The target is the putative DNA-binding transcriptional regulator AlpA from Actinomycetes.

Target sequence: MSSTATHTDDDLMTVPDVLHVLRPLSKRTFYRWRETGKAPICIRLPNGELRIHRSDFKEWLDSHREQVAA

Starting nanobody, numbered sequentially along the chain: EVQLAESGGGLVEPGGSLRLSCAASGRTSSISIMGWGRQAPGKQRELVATIFVSGVANYVDSVKGRFTISRDNAKNTVYLQMNSLKPEDTAVYYCNAKWFDSNGYVEESWGQGTQVTVSS

Computed backbone of the complex, before any changes:
């Protein structure tokens, strides 16, 4: 229950939003990362679409720093 | 605030190589992604290579196998090694950095640019 962070009105990103930040990362690579457990935490909506909290996305990028510092 | 300073551009013959450098200063410890974009005359600027702080690199297809992005953490510097250059690589190359502000929104900074010209 620690994934929620207070942001402005809408702190959910779509997959296109994430891919835009990570350019030129391909959609195919992102979904492969999901299949192998290497992508940010995703929220699946009832309609099947994915959303990502901004704080979870930032934490995901920061976790790579932590791996190096070990 | 992050400031970016590019160097290494120039004139080179087709098939040649150049190495671009970008020194970051300011709040560099917060940078999540660095990269290189380019803008050819009459075209929009496009990112061609990015590197996460972890060292994971991503490229557009048109430069894969020819360009290599890398970083030197001690110098807060990223590099773009450009091999097998083609006339279509002619552009102003800009360094890019992205980070998250305290509210989780992505911020971005671009350098002033360095000209790369590939012509016979």
């Amino acid at each position: 229950m620690s994934s929620t962070a207070t942001h402005t009105d809408d702190d959910l990103m779509t997959v296109p939003d994430v891919l835009h930040v990570l350019r030129p990362l391909s959609k195919r690579t992102f979904y492969r990362w999901r299949e192998t457990g290497k992508a940010p935490i995703c929220i699946r909506l009832p309609n099947g679409e994915l959303r990502i909290h901004r704080s979870d996305f930032k934490e995901w990028l920061d976790s790579h720093r932590e791996q190096v510092a070990a | 605030e992050v400031q970016l300073a590019e160097s290494g551009g120039g004139l080179v013959e087709p098939g040649g190589s150049l190495r671009l450098s970008c020194a970051a200063s300011g709040r560099t410890s917060s940078i999540s992604i660095m990269g290189w974009g380019r803008q050819a005359p009459g075209k929009q600027r496009e990112l061609v290579a990015t590197i996460f702080v972890s060292g994971v690199a991503n490229y557009v297809d048109s430069v894969k196998g020819r360009f290599t992005i890398s970083r030197d953490n001690a110098k807060n510097t990223v590099y773009l090694q450009m091999n097998s250059l083609k006339p279509e690589d002619t552009a102003v190359y800009y360094c890019n950095a992205k980070w998250f502000d305290s509210n989780g929104y992505v911020e971005e900074s671009w350098g002033q640019g360095t000209q790369v010209t590939v012509s016979s």

All structures and binding outcomes here are computed predictions, with no experiment behind them.

## Round 1: Position 58

The binder bearing asparagine 58 to tryptophan, in CDR2, is predicted to stick to the target better than the starting design. Asparagine rests against the target's Pro24 and Leu25. Tryptophan keeps those contacts, reaches the target's Leu22 and Trp33, and hydrogen-bonds to the Leu22 backbone. A broad ring with a hydrogen-bond donor probably suits this nonpolar patch. This design becomes the baseline, the best so far.

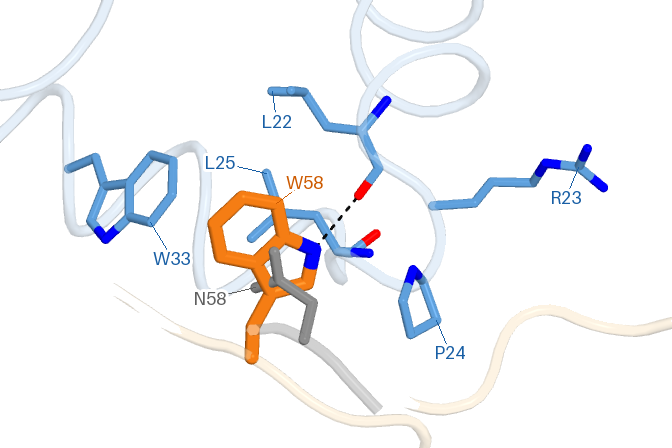
Asparagine 58 (gray) to tryptophan (orange), with target residues Leu22 to Leu25 and Trp33 (blue). Dashes in these pictures mark polar contacts in a single prediction; only those that persist from model to model count as bonds in the text.

## Round 2: Positions 53 and 105

Here's the takeaway for valine 53 to histidine with tyrosine 105 to lysine: predicted binding deteriorates. In CDR2, histidine keeps valine's contact with the target's Arg65 and adds Val68. In CDR3, lysine loses tyrosine's hydrogen bond to the target's Asp11 and its packing on Arg54. That loss could explain the decline, but the changes are not tested separately.

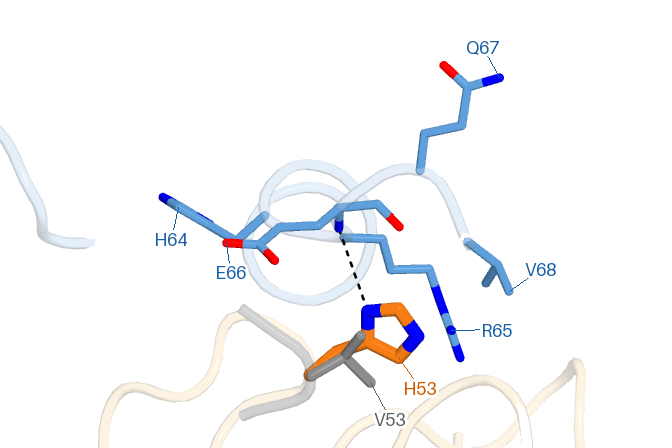
Valine 53 to histidine, with target residues His64 to Val68.

## Round 3: Position 101

With aspartate 101 to tyrosine in CDR3, the binder's predicted affinity falls sharply. Aspartate only grazes the target's Lys58, yet the variant has no reliable bound arrangement. Lost charge attraction or an altered loop shape may be responsible; so faint a contact cannot tell us which.

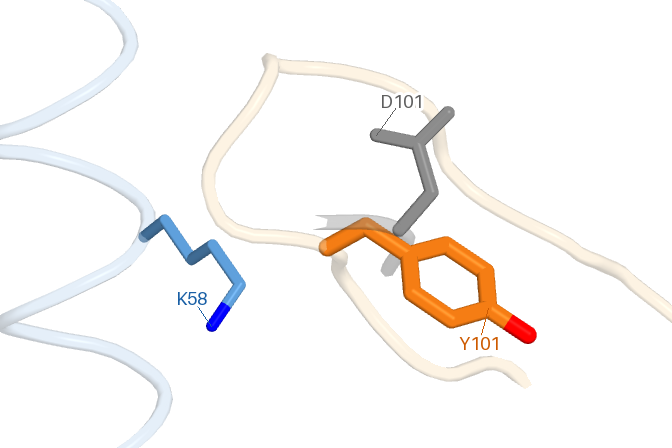
Aspartate 101 to tyrosine, overlaid on the baseline pose, with target Lys58.

## Round 4: Position 54

The binder carrying serine 54 to aspartate is predicted to hold the target better than the baseline. Both CDR2 residues pack against the target's His64 and hydrogen-bond to it, including backbone to backbone, so the contacts do not explain the gain. A carboxylate may simply be a better partner for histidine. The change joins Trp58 in the baseline.

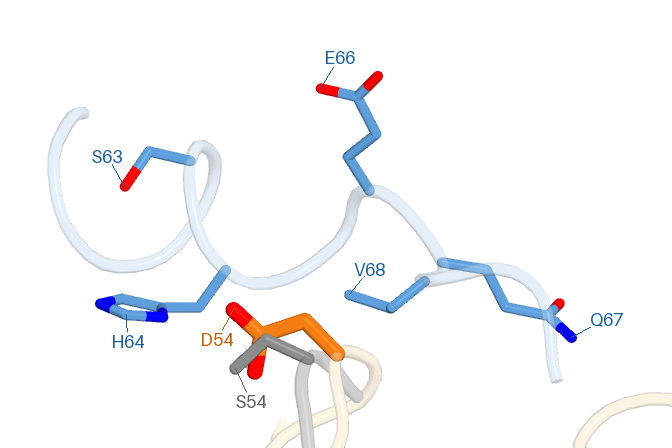
Serine 54 to aspartate, with target His64 and its neighbors.

## Round 5: Position 53

For valine 53 to glutamate, the takeaway is that predicted binding deteriorates badly. Valine lies against the target's Arg65, whereas the variant finds no convincing placement. A nearby arginine does not guarantee a salt bridge: this spot may face the arginine's hydrocarbon stem, where a charge would be poorly accommodated.

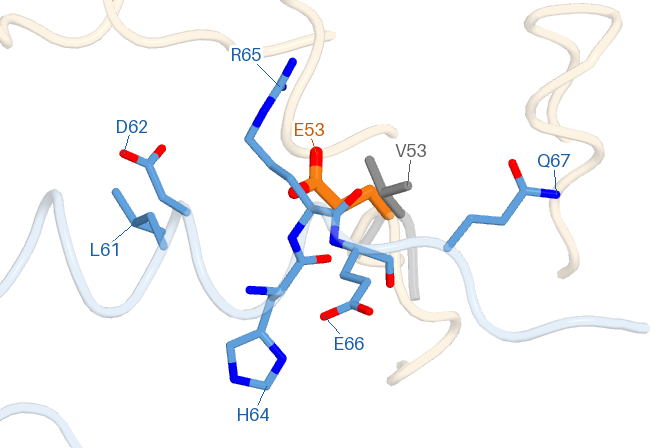
Valine 53 to glutamate, overlaid on the baseline pose, with target residues Leu61 to Gln67.

## Round 6: Position 32

Changing serine 32 to tyrosine in CDR1 makes the computed affinity fall steeply. Serine sits at the edge of contact with the target's Leu61 and Arg65, and with tyrosine the complex cannot be modelled reliably. A light contact need not mean there is room for a ring.

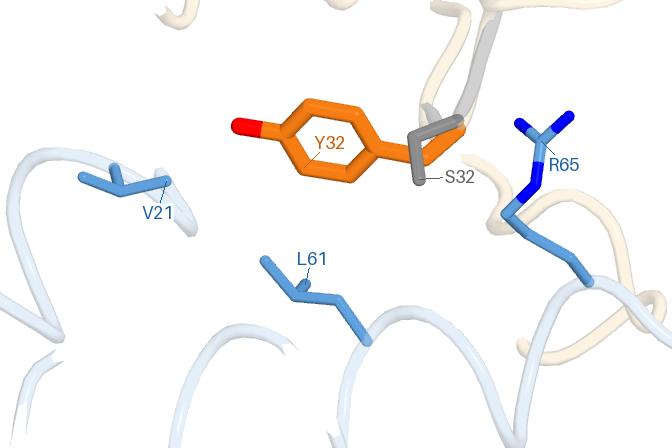
Serine 32 to tyrosine, overlaid on the baseline pose, with target Val21, Leu61 and Arg65.

## Round 7: Positions 32 and 104

The binder bearing serine 32 to aspartate and glycine 104 to lysine is predicted to stick far worse than the baseline. Serine brushes the target's Leu61 and Arg65, while the CDR3 glycine's backbone hydrogen-bonds to the target's Arg54. The variant has no dependable docking position. Either new charge could be at fault, aspartate beside a leucine or lysine beside an arginine.

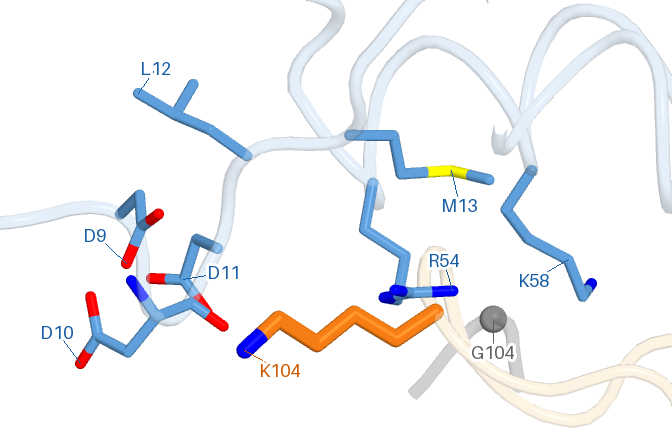
Glycine 104 to lysine, overlaid on the baseline pose, with target Asp9 to Met13, Arg54 and Lys58.

## Round 8: Position 52

Here's the takeaway for phenylalanine 52 to tyrosine: predicted binding deteriorates severely. This CDR2 phenylalanine nestles among the target's Leu22, Trp60, Leu61 and His64. Tyrosine adds only a hydroxyl, yet no credible complex emerges. The largely nonpolar pocket probably lacks the space or the hydrogen-bond partner that the hydroxyl needs.

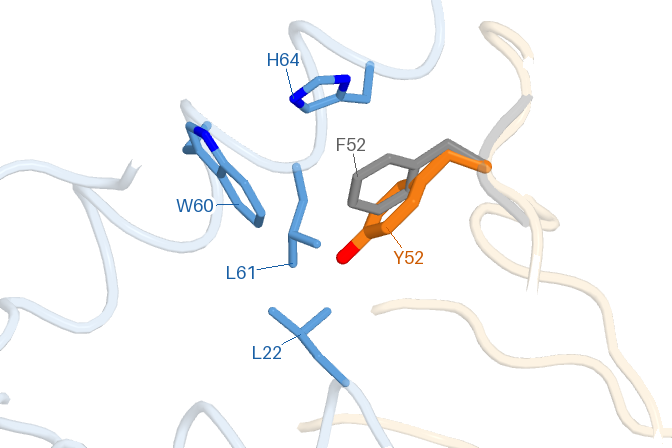
Phenylalanine 52 to tyrosine, overlaid on the baseline pose, with target Leu22, Trp60, Leu61 and His64.

## Round 9: Position 31

When the binder is modified by isoleucine 31 to tyrosine, its predicted affinity drops a long way. Isoleucine's backbone hydrogen-bonds to the target's Arg65. Tyrosine makes no lasting contact, and the binder's Ser29 also loses its backbone bond to Arg65. The side chain may matter by shaping CDR1 so that its backbone can meet the arginine.

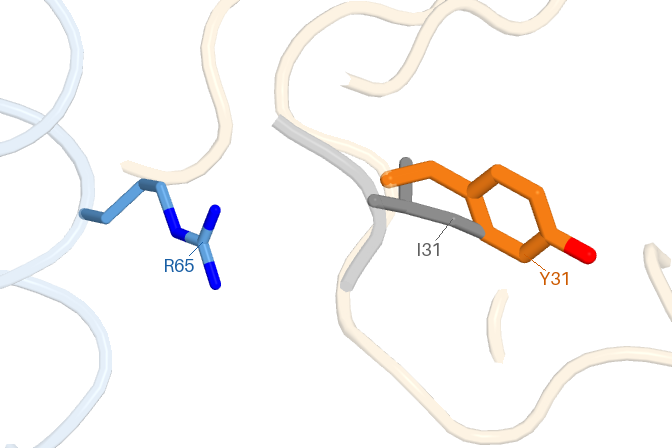
Isoleucine 31 to tyrosine, with target Arg65.

## Round 10: Position 33

The binder with isoleucine 33 to leucine is predicted to stick about as well as the baseline. This CDR1 residue trades glancing contacts with the target's Leu22 and Leu61 for equally light ones with Val21 and Leu22, and the binder's Phe52 slips off Leu22. Either isomer seems adequate at this fringe, and isoleucine stays.

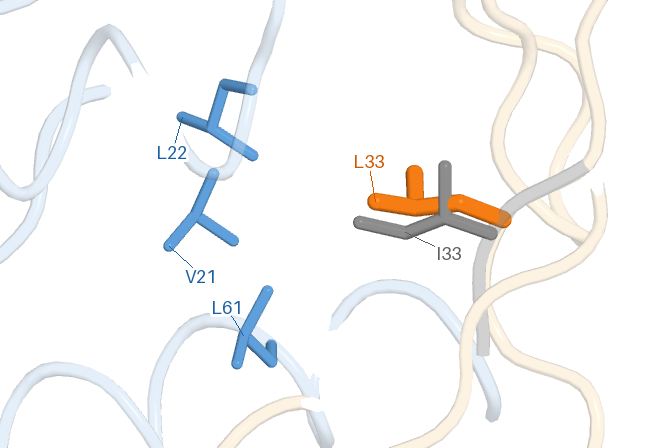
Isoleucine 33 to leucine, with target Val21, Leu22 and Leu61.

## Round 11: Position 108

The takeaway for glutamate 108 to aspartate is that computed binding deteriorates greatly. This CDR3 glutamate forms a salt bridge with the target's Arg23, and the variant has no trustworthy binding mode. Aspartate has the same charge but is one carbon shorter, which suggests that reach matters too.

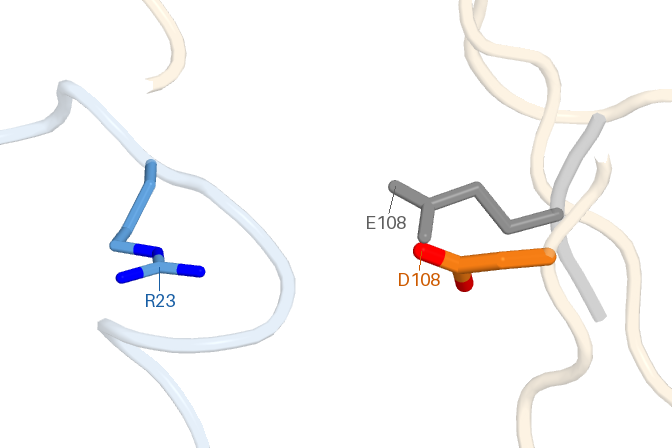
Glutamate 108 to aspartate, with target Arg23.

## Round 12: Positions 52 and 104

With phenylalanine 52 to leucine and glycine 104 to leucine, the binder's predicted affinity rises. Leu52 gives up the target's Leu22 but keeps Trp60, Leu61 and His64. Leu104 replaces glycine's backbone hydrogen bond with packing against the target's Arg54, Ser55 and Lys58, whose long basic side chains offer hydrocarbon surface. The binder's Ile33 and Lys98 also settle against the target's Leu61 and Val21, respectively. Neither change can be credited alone, and both enter the baseline.

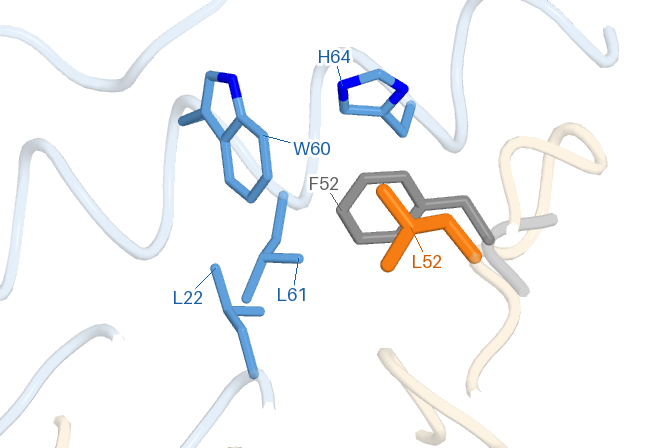
Phenylalanine 52 to leucine, with target Leu22, Trp60, Leu61 and His64.

## Round 13: Position 56

The binder bearing valine 56 to leucine in CDR2 is expected to stick about as well as the baseline. Valine skims the target's His64, while the longer leucine reaches the target's Trp33. An added contact does not always bring a benefit, and valine is kept.

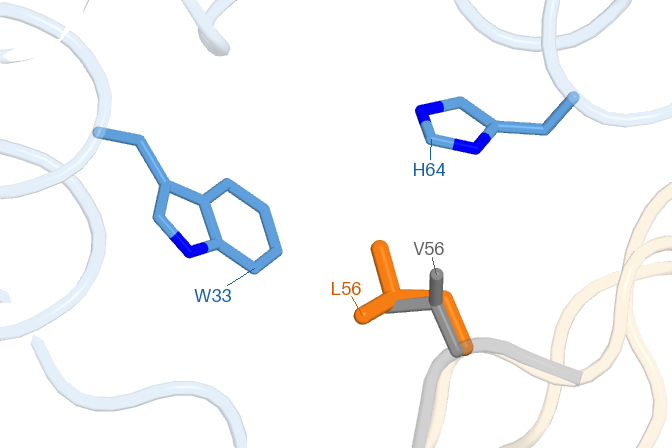
Valine 56 to leucine, with target Trp33 and His64.

## Round 14: Positions 56 and 58

Here's the takeaway for valine 56 to phenylalanine with tryptophan 58 to tyrosine: modelled binding deteriorates. Tyr58 preserves the hydrogen bond to the target's Leu22 backbone but loses the target's Trp33, which Phe56 now touches. The binder's Ser29, Ser30 and Ile31 all lose their backbone bonds to the target's Arg65. Together, the new rings may shift the binder enough to loosen CDR1.

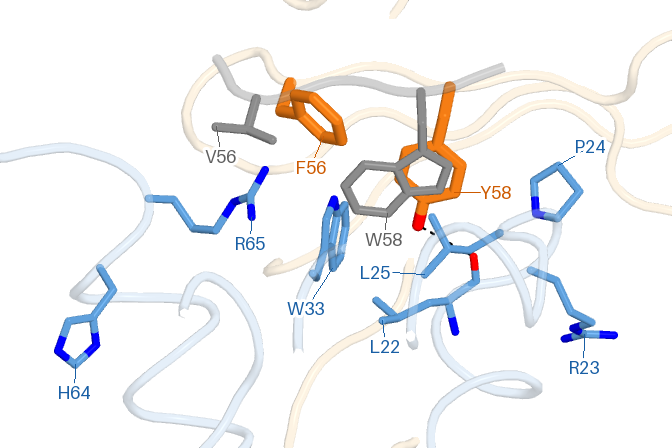
Valine 56 to phenylalanine and tryptophan 58 to tyrosine, with target Leu22 to Leu25, Trp33, His64 and Arg65.

## Round 15: Positions 58 and 59

Changing tryptophan 58 to phenylalanine and tyrosine 59 to asparagine makes the predicted affinity fall sharply. Phenylalanine still covers the target's Pro24, Leu25 and Trp33, but its ring has no donor for the Leu22 backbone. Residue 59 hardly meets the target's Pro24 in either form, though it could support CDR2. The binder's Ser30 and Ser32 also lose hydrogen bonds to the target's Arg65.

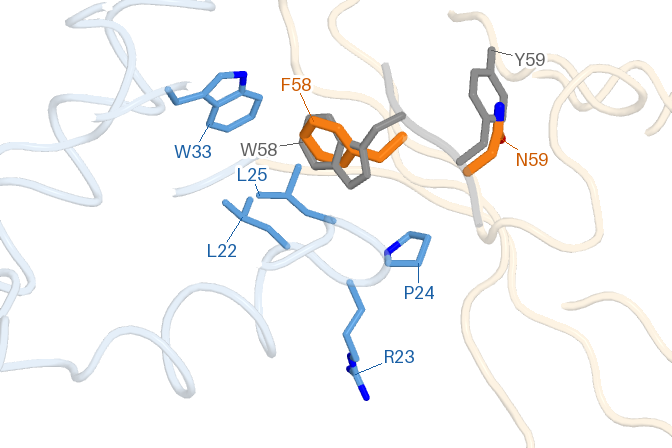
Tryptophan 58 to phenylalanine and tyrosine 59 to asparagine, with target Leu22 to Leu25 and Trp33.

## Round 16: Positions 58 and 105

The binder carrying tryptophan 58 to methionine and tyrosine 105 to serine is predicted to stick far worse than the baseline. Methionine touches the target's Leu22 and Leu25 but loses Pro24, Trp33 and the hydrogen bond. Serine hardly reaches the target's Arg54, where tyrosine packs, and CDR1 again loses bonds to Arg65. Small gains elsewhere apparently cannot offset the removal of both rings.

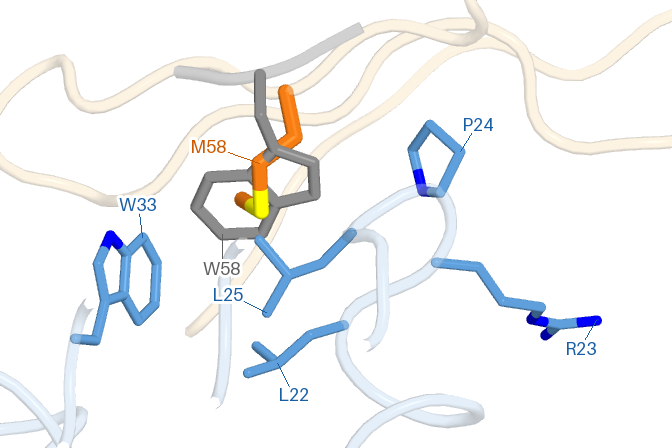
Tryptophan 58 to methionine, with target Leu22 to Leu25 and Trp33.

## Round 17: Positions 53 and 100

For valine 53 to alanine with phenylalanine 100 to valine, the takeaway is that predicted binding holds steady. Alanine still touches the target's Arg65. In CDR3, Val100 keeps the target's Lys58 but loses Phe57 and Leu61. The ring seems less important than its contacts suggest, at least alongside Ala53. Neither change is carried forward.

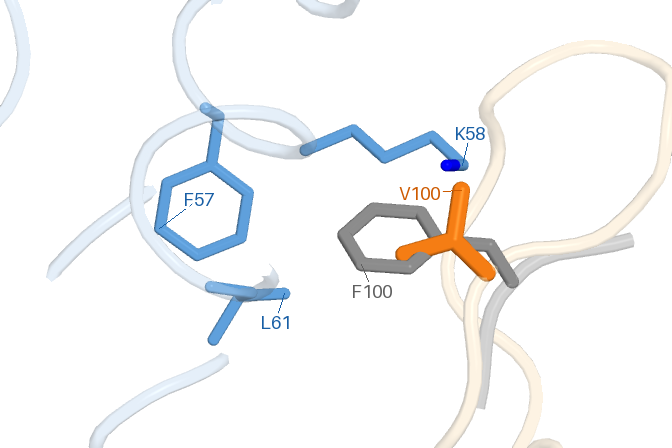
Phenylalanine 100 to valine, with target Phe57, Lys58 and Leu61.

## Round 18: Position 52

With leucine 52 to aspartate, the binder's computed affinity falls drastically. Leucine sits against the target's Trp60, Leu61 and His64, while the variant has no reliable fit. Burying a charge here is probably costly, in keeping with the result for tyrosine's polar hydroxyl.

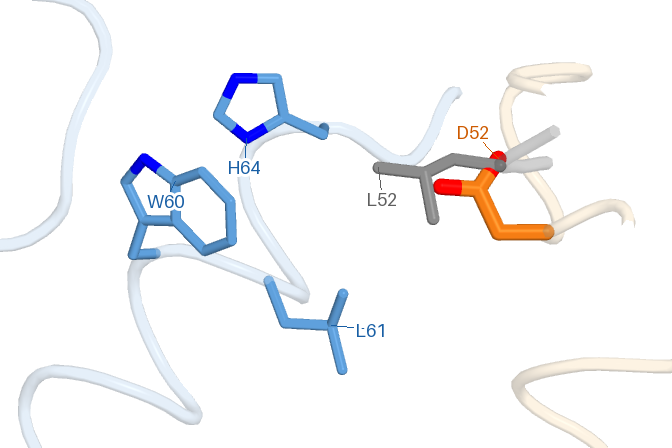
Leucine 52 to aspartate, with target Trp60, Leu61 and His64.

## Round 19: Position 52

The binder bearing leucine 52 to isoleucine is predicted to stick worse than the baseline. Isoleucine loses the target's Trp60 and His64 and only brushes Leu61. The binder's Asp54 loses its backbone bond to His64, and its Ser30 and Ser32 let go of the target's Arg65. Branching close to the backbone probably fits this pocket poorly, even in a nonpolar residue.

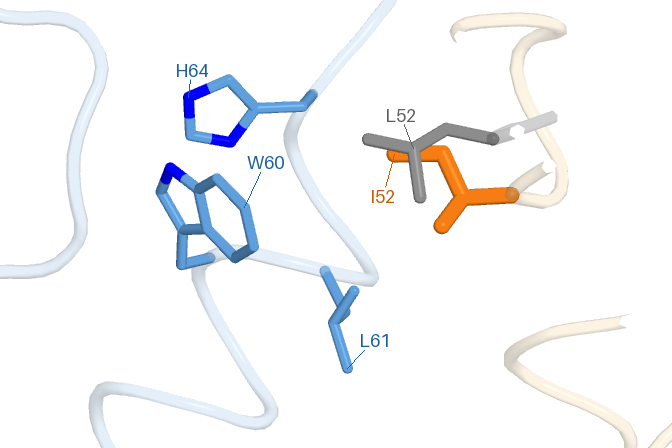
Leucine 52 to isoleucine, with target Trp60, Leu61 and His64.

## What the target favors

The best design is the one from round 12, combining Leu52, Asp54, Trp58 and Leu104. It is predicted to bind far better than the start, with a confidently modelled interface.

Final sequence: EVQLAESGGGLVEPGGSLRLSCAASGRTSSISIMGWGRQAPGKQRELVATILVDGVAWYVDSVKGRFTISRDNAKNTVYLQMNSLKPEDTAVYYCNAKWFDSNLYVEESWGQGTQVTVSS

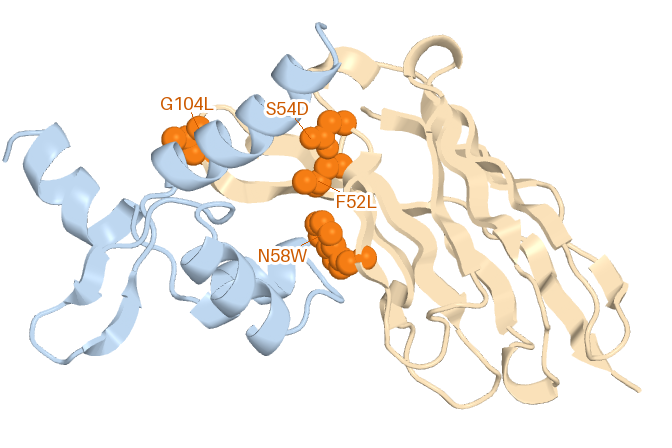
The final complex, with the target pale blue, the binder pale orange and changed side chains as orange spheres.

In the binder's CDR2, the predictions favor tryptophan at 58, covering the target's Leu22, Pro24, Leu25 and Trp33 while donating a hydrogen bond. Position 52 suits leucine or phenylalanine against the target's Trp60 and Leu61, and position 54 suits aspartate beside the target's His64.

Around the target's arginines, they favor keeping the binder's Ser29 to Ser32 bonded to Arg65, its Glu108 reaching Arg23, and its Leu104 and Tyr105 lying against Arg54, although those last positions are only varied in paired changes. Binder positions 33, 56 and 100 appear to tolerate some nonpolar alternatives.

The predictions disfavor polar or beta-branched residues at binder position 52, glutamate at 53, tyrosine at 31, 32 or 101, and a shorter acid at 108. Every pair of changes that removes the binder's Trp58 also fares worse.